How can a binder grip a surface that mixes greasy side chains, charged groups and backbone that needs hydrogen-bond partners? Covering hydrocarbon pays, but stripping water from a polar group costs energy unless a partner takes its place. This site, built from helices, strands and loops, poses that problem for a nanobody. The target is an SseB protein N-terminal domain-containing protein from Actinomycetes.

Target sequence: MLVDPVWVRENDGEVPPIQSVLGGWLLDDGRPIRFLGNPGYVPSRPDSPSDLVDAALVLLLDGRLDARQFQLLLRESTCEIALNAYGRPLVAWSPDEVRCVVAATSAVHRRTRAAGWLPVAFRELVEHLGDDLDVLVNPGGVRSVRLVGEFVRAAALLDDREAAEVCATLRDSGVGVLTETLPIAEGRPSS

Starting nanobody: QVQLVESGGGLVQPGGSLRLSCAASGSLFEGFTVGWYRQAPGEQRESVASMFGDILINYADSVKGRFTISRDNAKNTVALQMNSLKPEDTAVYYCHATFKLKDASQQYWGQGTQVTVSS

Modelled complex:
Amino acid sequence: MLVDPVWVRENDGEVPPIQSVLGGWLLDDGRPIRFLGNPGYVPSRPDSPSDLVDAALVLLLDGRLDARQFQLLLRESTCEIALNAYGRPLVAWSPDEVRCVVAATSAVHRRTRAAGWLPVAFRELVEHLGDDLDVLVNPGGVRSVRLVGEFVRAAALLDDREAAEVCATLRDSGVGVLTETLPIAEGRPSS
Amino acid sequence: QVQLVESGGGLVQPGGSLRLSCAASGSLFEGFTVGWYRQAPGEQRESVASMFGDILINYADSVKGRFTISRDNAKNTVALQMNSLKPEDTAVYYCHATFKLKDASQQYWGQGTQVTVSS
Repeated sequence: MLVDPVWVRENDGEVPPIQSVLGGWLLDDGRPIRFLGNPGYVPSRPDSPSDLVDAALVLLLDGRLDARQFQLLLRESTCEIALNAYGRPLVAWSPDEVRCVVAATSAVHRRTRAAGWLPVAFRELVEHLGDDLDVLVNPGGVRSVRLVGEFVRAAALLDDREAAEVCATLRDSGVGVLTETLPIAEGRPSS
Repeated sequence: QVQLVESGGGLVQPGGSLRLSCAASGSLFEGFTVGWYRQAPGEQRESVASMFGDILINYADSVKGRFTISRDNAKNTVALQMNSLKPEDTAVYYCHATFKLKDASQQYWGQGTQVTVSS
């Protein structure tokens, strides 16, 4: 279970409200197989993360994830990329003057003026990068970052064995990431 | 132990520029998140700019387009170029480094350098 990393516990033993939960891992025989978002998630603060990738950014920059753990969360996520008038990825300049593809991790981050937005799995994002393009994430947002293209390509290349190994390190961590087994396969489907 | 030493602070007029530098002792920056925080009197310390390795760079909204963070891994230094300074940028600026060790993060702070933007 991933809790909003900026949610503040005011009392010892206080349980995070369900609205502060970004989602959780579906387990198969103790092994995480998929992240399932919580459709009832409500940001508790203006700087609360909007989605999985935004939450992973908070954790990484706070020193609560390592690079491989962050790549795993990227691998399991989706985003939208901005398109130019020709239906190709829009190339923009980062604040530090690097050419980038523009990505929005959720609809609230579609701030860049673009002809359209293309949903992609993060693993497919590399097909839209040139040799020298980086990714500008959520421009105009409080956690806008530039991701180096080589790092993004490396995240897409994580295989299932490596992903399982990295996922196990997240379960053991407990730093800002709460893990909880949800019996979705045995539970009643939410409608 | 890592020690961080800031330099380059001072008094500057609005619209001016300063370059802060942070030197690290005894440690490689590989795998660290490094960056700059600032604290004005009576306010909480806030993040200004951060970078994770060479991989990921973040800026606070209030400084985007005006400030640029950079690092020189060979010299173990982190710099903050501050342009178009405003009176609200007046604060003590701290160099910060953190990294994850298994189940805990390690954090290191410099002593701070004063930046004053005043006419």

Numbering runs sequentially along each chain, not by an antibody scheme. Every structure, gain, loss and neutral effect here is a computed estimate, not a measurement. Each variant is built on and compared with the template, the best design so far. The first template is the starting nanobody, which has no reliably modelled binding position.

## Variant 1

Q: What happens with Ile55 to Val in CDR2 and Lys100 to Leu in CDR3?

A: The variant comes out ahead in the prediction and becomes the template. A defined complex appears. Val55 forms a backbone-to-backbone hydrogen bond with target Val148 and rests against that residue and Phe151. Leu100 lies against target Arg64 and Leu65. Removing a positive charge near an arginine may help, though neither replacement is isolated.

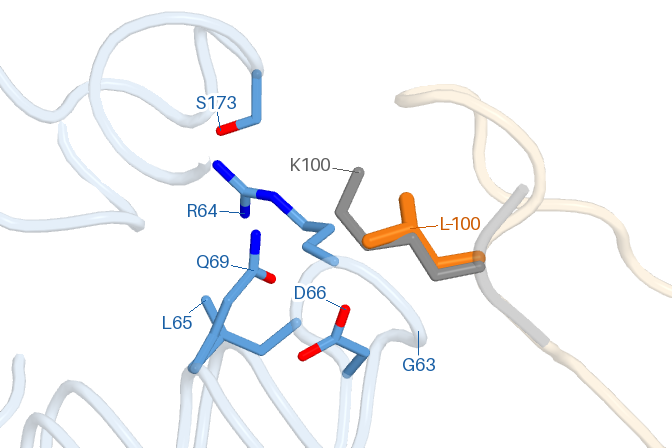
Lys100 to Leu near target Arg64 and Leu65, with the old side chain gray, the new one orange and target residues blue. Dashes in these pictures mark polar contacts in a single prediction; a bond that most other predictions lack is treated as absent in the text.

## Variant 2

Q: How do Phe99 to Tyr and Leu100 to Phe fare in CDR3?

A: The predicted effect is negative, and the template stays. Phe99 only grazes target Gly63, while Leu100 covers target Arg64 and Leu65. The variant has no dependable placement; a rigid ring may fit less well than leucine, or the added hydroxyl may interfere.

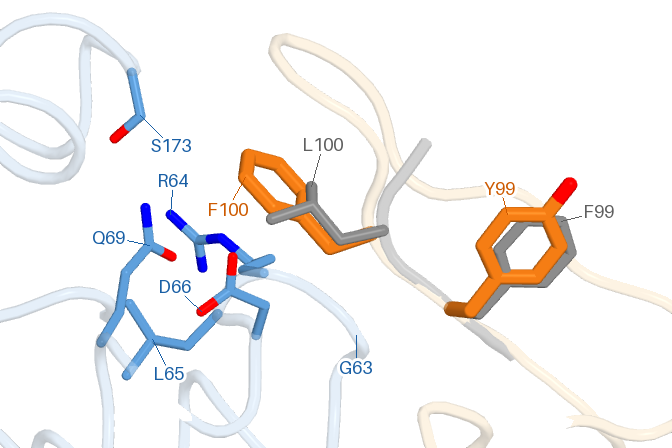
Phe99 to Tyr and Leu100 to Phe near target Gly63, Arg64 and Leu65.

## Variant 3

Q: What about Thr33 to Ile in CDR1 with Phe52 to Ile in CDR2?

A: The variant is predicted to bind far more weakly and is dropped. In the template, Thr33 hydrogen-bonds to the backbone of target Leu60 and touches Leu61, and Phe52 meets target Leu60 and Ala67. Isoleucine offers neither hydroxyl nor ring, which may explain why no convincing complex remains.

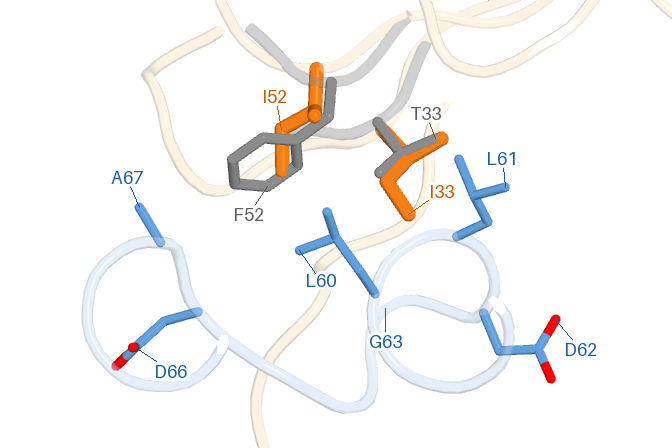
Thr33 to Ile and Phe52 to Ile, overlaid on the template's pose near target Leu60, Leu61 and Ala67.

## Variant 4

Q: What does Leu56 to Ala do in CDR2?

A: It comes out far ahead in the prediction and is carried forward. Leu56 presses on target Phe70, Val145 and Leu147, whereas Ala56 only brushes Leu60 and Val145 through Leu147. Binder Asn58 gains contact with target Leu61, and binder Ser105 loses its hydrogen bond to the backbone of target Asp62. Leucine is plausibly too bulky here, so trimming it may let the loop sit better.

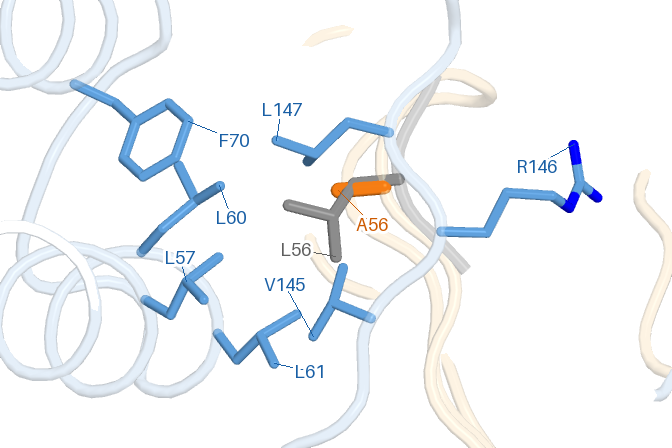
Leu56 to Ala among target Leu60, Phe70, Val145 and Leu147.

## Variant 5

Q: How do Val55 to Met and Ala56 to Ser compare, both in CDR2?

A: This is expected to be a much weaker binder, so the template stands. Val55 sits against target Val148 and Phe151, and Ala56 faces mostly greasy residues. The variant cannot be placed reliably. Methionine may be too long, or serine's hydroxyl may lack a partner.

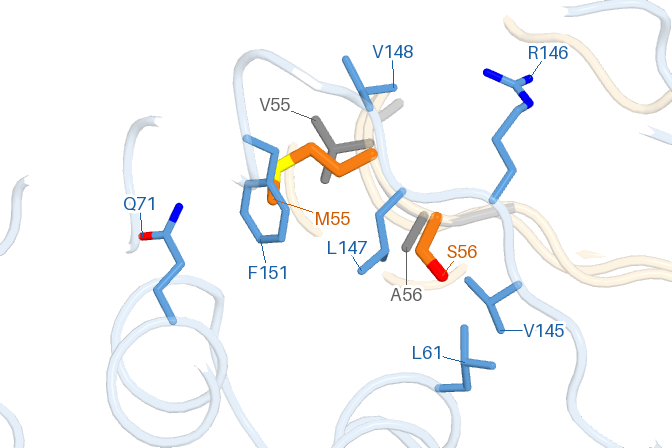
Val55 to Met and Ala56 to Ser, overlaid on the template's pose near target Leu147, Val148 and Phe151.

## Variant 6

Q: What follows from Phe52 to Pro, Asp54 to Gly and Asn58 to Phe in CDR2?

A: The combination is predicted to be advantageous and becomes the template. Pro52 meets target Leu60 and Leu61, where Phe52 met Leu60 and Ala67. Gly54 gives up a faint contact with target Val148. Position 58 loses its hydrogen bond to the backbone of target Ser144 but now spans Leu61 and Val145.

Elsewhere, binder Val55 trades target Val148 packing for Ala67, and binder Ala56 settles against target Val145. Binder Thr33 loses its hydrogen bond and packing, so these are not indispensable. The ring's hydrophobic cover may drive the gain, but proline and glycine could also reshape the loop.

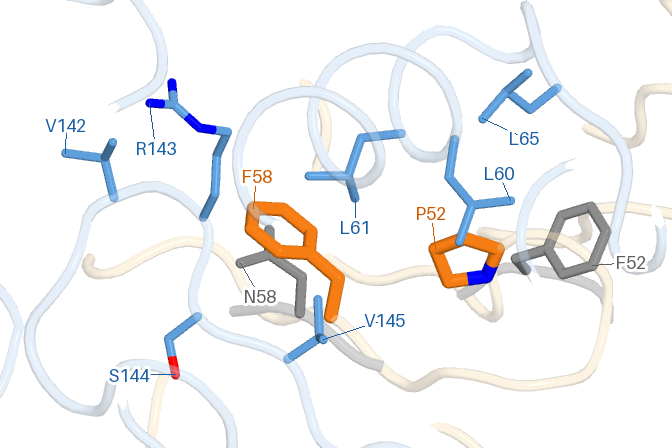
Asn58 to Phe and Phe52 to Pro near target Leu60, Leu61, Ser144 and Val145.

## Variant 7

Q: What is the result of Pro52 to Ile with Ala56 to Ser?

A: The pair is predicted to be severely damaging and is discarded. Pro52 rests on target Leu60 and Leu61, and Ala56 on target Val145, but the variant has no credible binding position. Both Ile52 and Ser56 appear in earlier losing combinations, so either could be responsible.

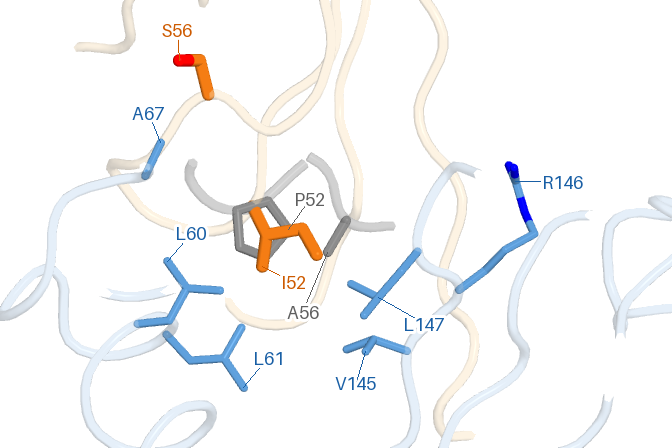
Pro52 to Ile and Ala56 to Ser near target Leu60, Leu61 and Val145.

## Variant 8

Q: How does the design respond to Gly53 to Leu in CDR2 and Asp103 to Gly in CDR3?

A: It is predicted to bind more tightly, and both replacements are kept. Gly53 hardly reaches target Leu60 and Ala67, while Leu53 lies against both and Asp66. Position 103 loses a marginal contact with target Ser173. Also gone are binder Pro52's contact with target Leu61, binder Val55's with target Ala67, and binder Ser105's hydrogen bond to the backbone of target Gly63. Leucine probably fills vacant space, though removing the charge may contribute.

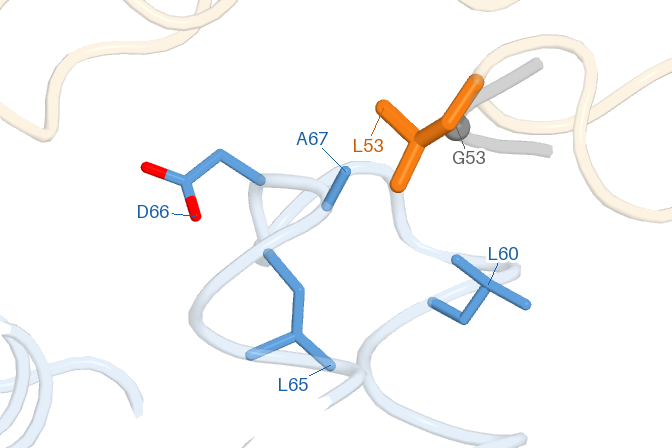
Gly53 to Leu beside target Leu60, Asp66 and Ala67.

## Variant 9

Q: What about Leu53 to Val, together with Leu100 to Ile and Ser105 to Asp in CDR3?

A: The predicted effect is strongly negative, leaving the template in place. Leu53 covers target Leu60, Asp66 and Ala67, Leu100 covers target Arg64 through Asp66, and Ser105 skims target Gly63. No trustworthy complex emerges. Branching next to the backbone may spoil the fit, or the new charge may be unwelcome.

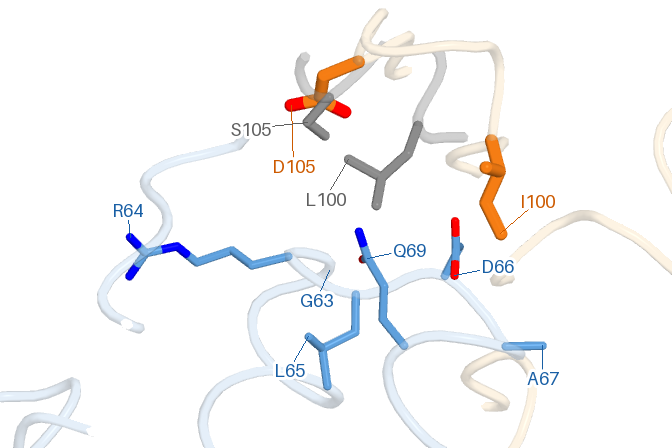
Leu100 to Ile and Ser105 to Asp, overlaid on the template's pose near target Gly63 through Asp66.

## Variant 10

Q: How do Leu53 to Ile and Val55 to Ile fare?

A: The variant comes out far behind in the prediction and is set aside. Ile53 touches the same target residues as leucine. Ile55 keeps the backbone bond to target Val148 and the Phe151 contact, and adds Phe70. These contacts do not explain the loss.

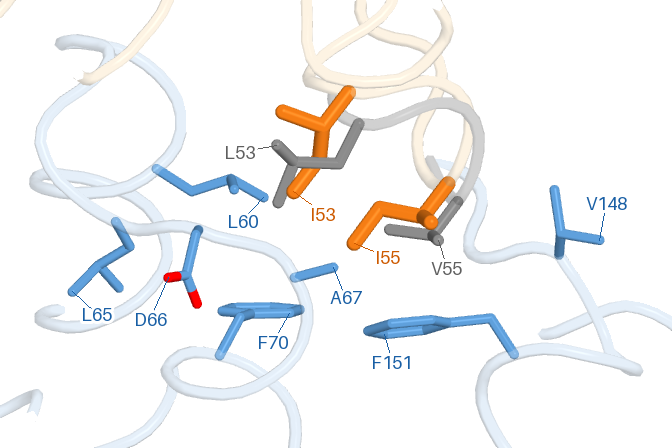
Leu53 to Ile and Val55 to Ile near target Leu60, Ala67, Phe70 and Phe151.

## Variant 11

Q: What does Ala56 to Asp do?

A: It is predicted to weaken binding greatly, so alanine stays. Ala56 lightly touches target Leu60 and Val145 through Val148; with aspartate, the complex is no longer well defined. A carboxylate probably pays heavily for shedding water in this tight, largely nonpolar space, despite target Arg146 nearby.

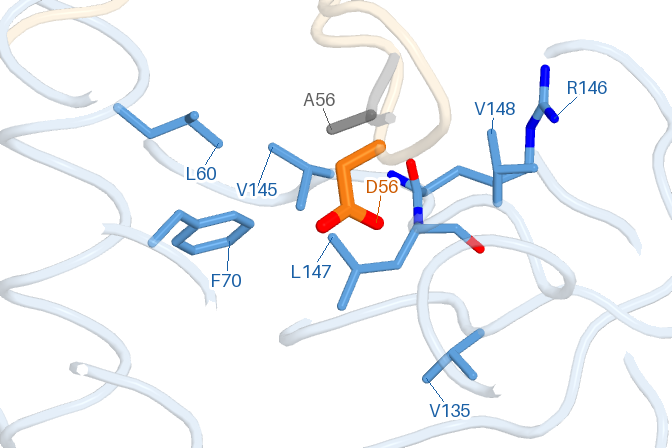
Ala56 to Asp, overlaid on the template's pose near target Leu60, Val145, Arg146 and Leu147.

## Variant 12

Q: What happens with Phe58 to Tyr in CDR2 and Leu101 to Ser in CDR3?

A: The variant is expected to be a far weaker binder and is not kept. Phe58 lies against target Leu61 and Val145, whereas Leu101 has no persistent target contact. The variant lacks a reliable placement. Suspicion falls on position 58, although Leu101 could support its own loop.

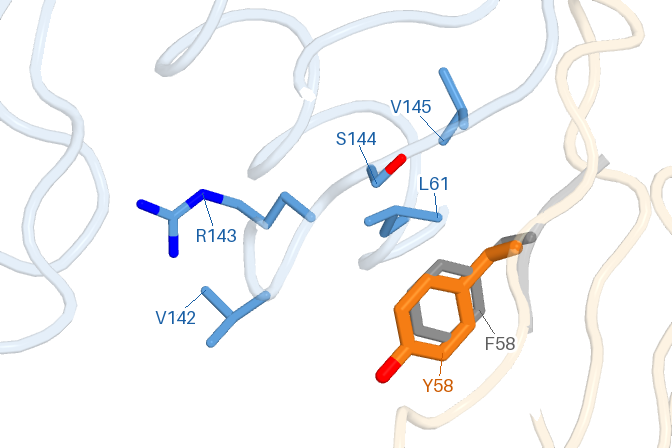
Phe58 to Tyr, overlaid on the template's pose near target Leu61 and Val145.

## Variant 13

Q: And Phe58 to Tyr alone?

A: It is predicted to be highly damaging, and phenylalanine stays. The placement against target Leu61 and Val145 again becomes uncertain. One added hydroxyl is enough, perhaps because it finds no room or no partner.

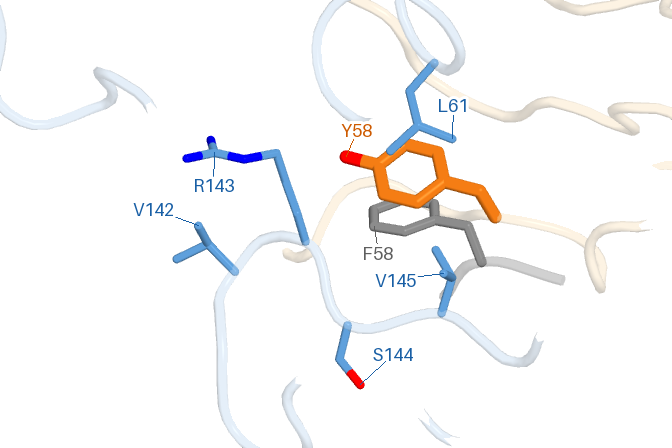
Phe58 to Tyr, overlaid on the template's pose beside target Leu61, Ser144 and Val145.

## Variant 14

Q: What is the effect of Val55 to Ile alone?

A: It is predicted to be tolerated, with essentially no change, and the template keeps valine. Ile55 retains the backbone bond to target Val148 and the Phe151 contact; reaching Phe70 brings no evident benefit. This points to Ile53 as the liability in variant 10, and suggests that Leu100 mattered more in variant 1.

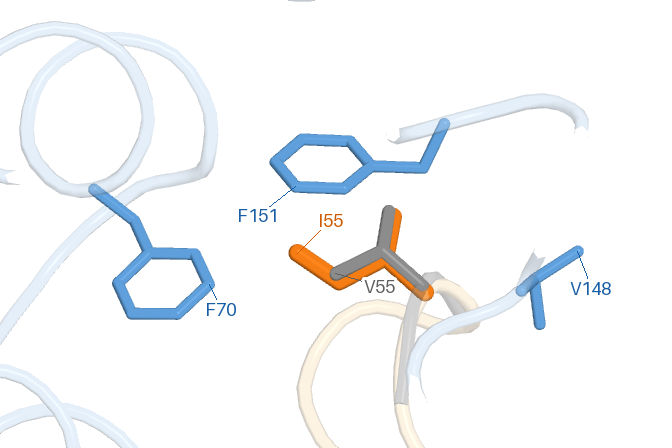
Val55 to Ile beside target Phe70, Val148 and Phe151.

## Variant 15

Q: What about Val55 to Ile with Ile57 to Pro in CDR2?

A: The variant falls far behind in the prediction and is dropped. Ile57 leans on target Arg146 and hydrogen-bonds to it, backbone to backbone; the variant has no dependable complex. Since Ile55 alone is neutral, proline is the likely cause: it lacks an amide hydrogen and restricts the backbone.

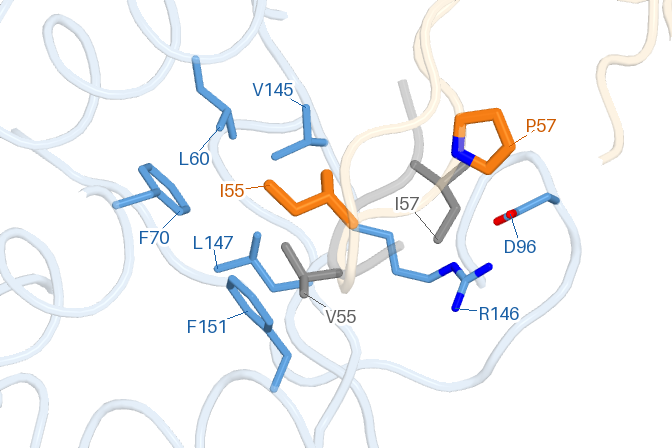
Val55 to Ile and Ile57 to Pro, overlaid on the template's pose near target Arg146 and Phe151.

## The resulting design

The best design is variant 8, which comes out far ahead of the start in the prediction and has a confidently modelled interface. It carries Pro52, Leu53, Gly54, Val55, Ala56, Phe58, Leu100 and Gly103.

Final sequence: QVQLVESGGGLVQPGGSLRLSCAASGSLFEGFTVGWYRQAPGEQRESVASMPLGVAIFYADSVKGRFTISRDNAKNTVALQMNSLKPEDTAVYYCHATFLLKGASQQYWGQGTQVTVSS

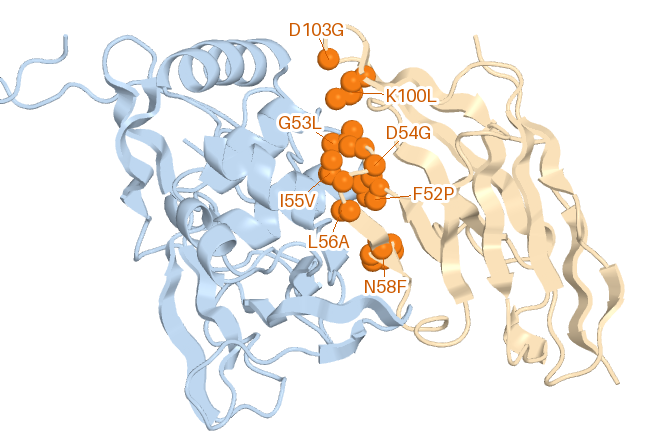
The whole final complex, with the target pale blue, the binder pale orange and side chains that differ from the start as orange spheres.

## What this target wants

The predictions favor an interface carried by CDR2, with binder positions 55 and 57 pairing their backbones with target Val148 and Arg146. Valine or isoleucine suits 55, against target Phe151, and small, nonpolar alanine suits 56. Binder Pro52 and Leu53 cover target Leu60, while binder Phe58 covers target Leu61 and Val145. Binder Leu100 adds contact with target Arg64 through Asp66. The unchanged binder Tyr59 hydrogen-bonds to target Asp96, and framework Lys64 rests on target Pro95.

The predictions disfavor leucine or aspartate at binder position 56 and tyrosine at 58. From combined replacements, they also argue against proline at 57 and, less certainly, isoleucine or valine at 53 and serine at 56. Overall, they favor closely fitted nonpolar side chains around an intact backbone pairing.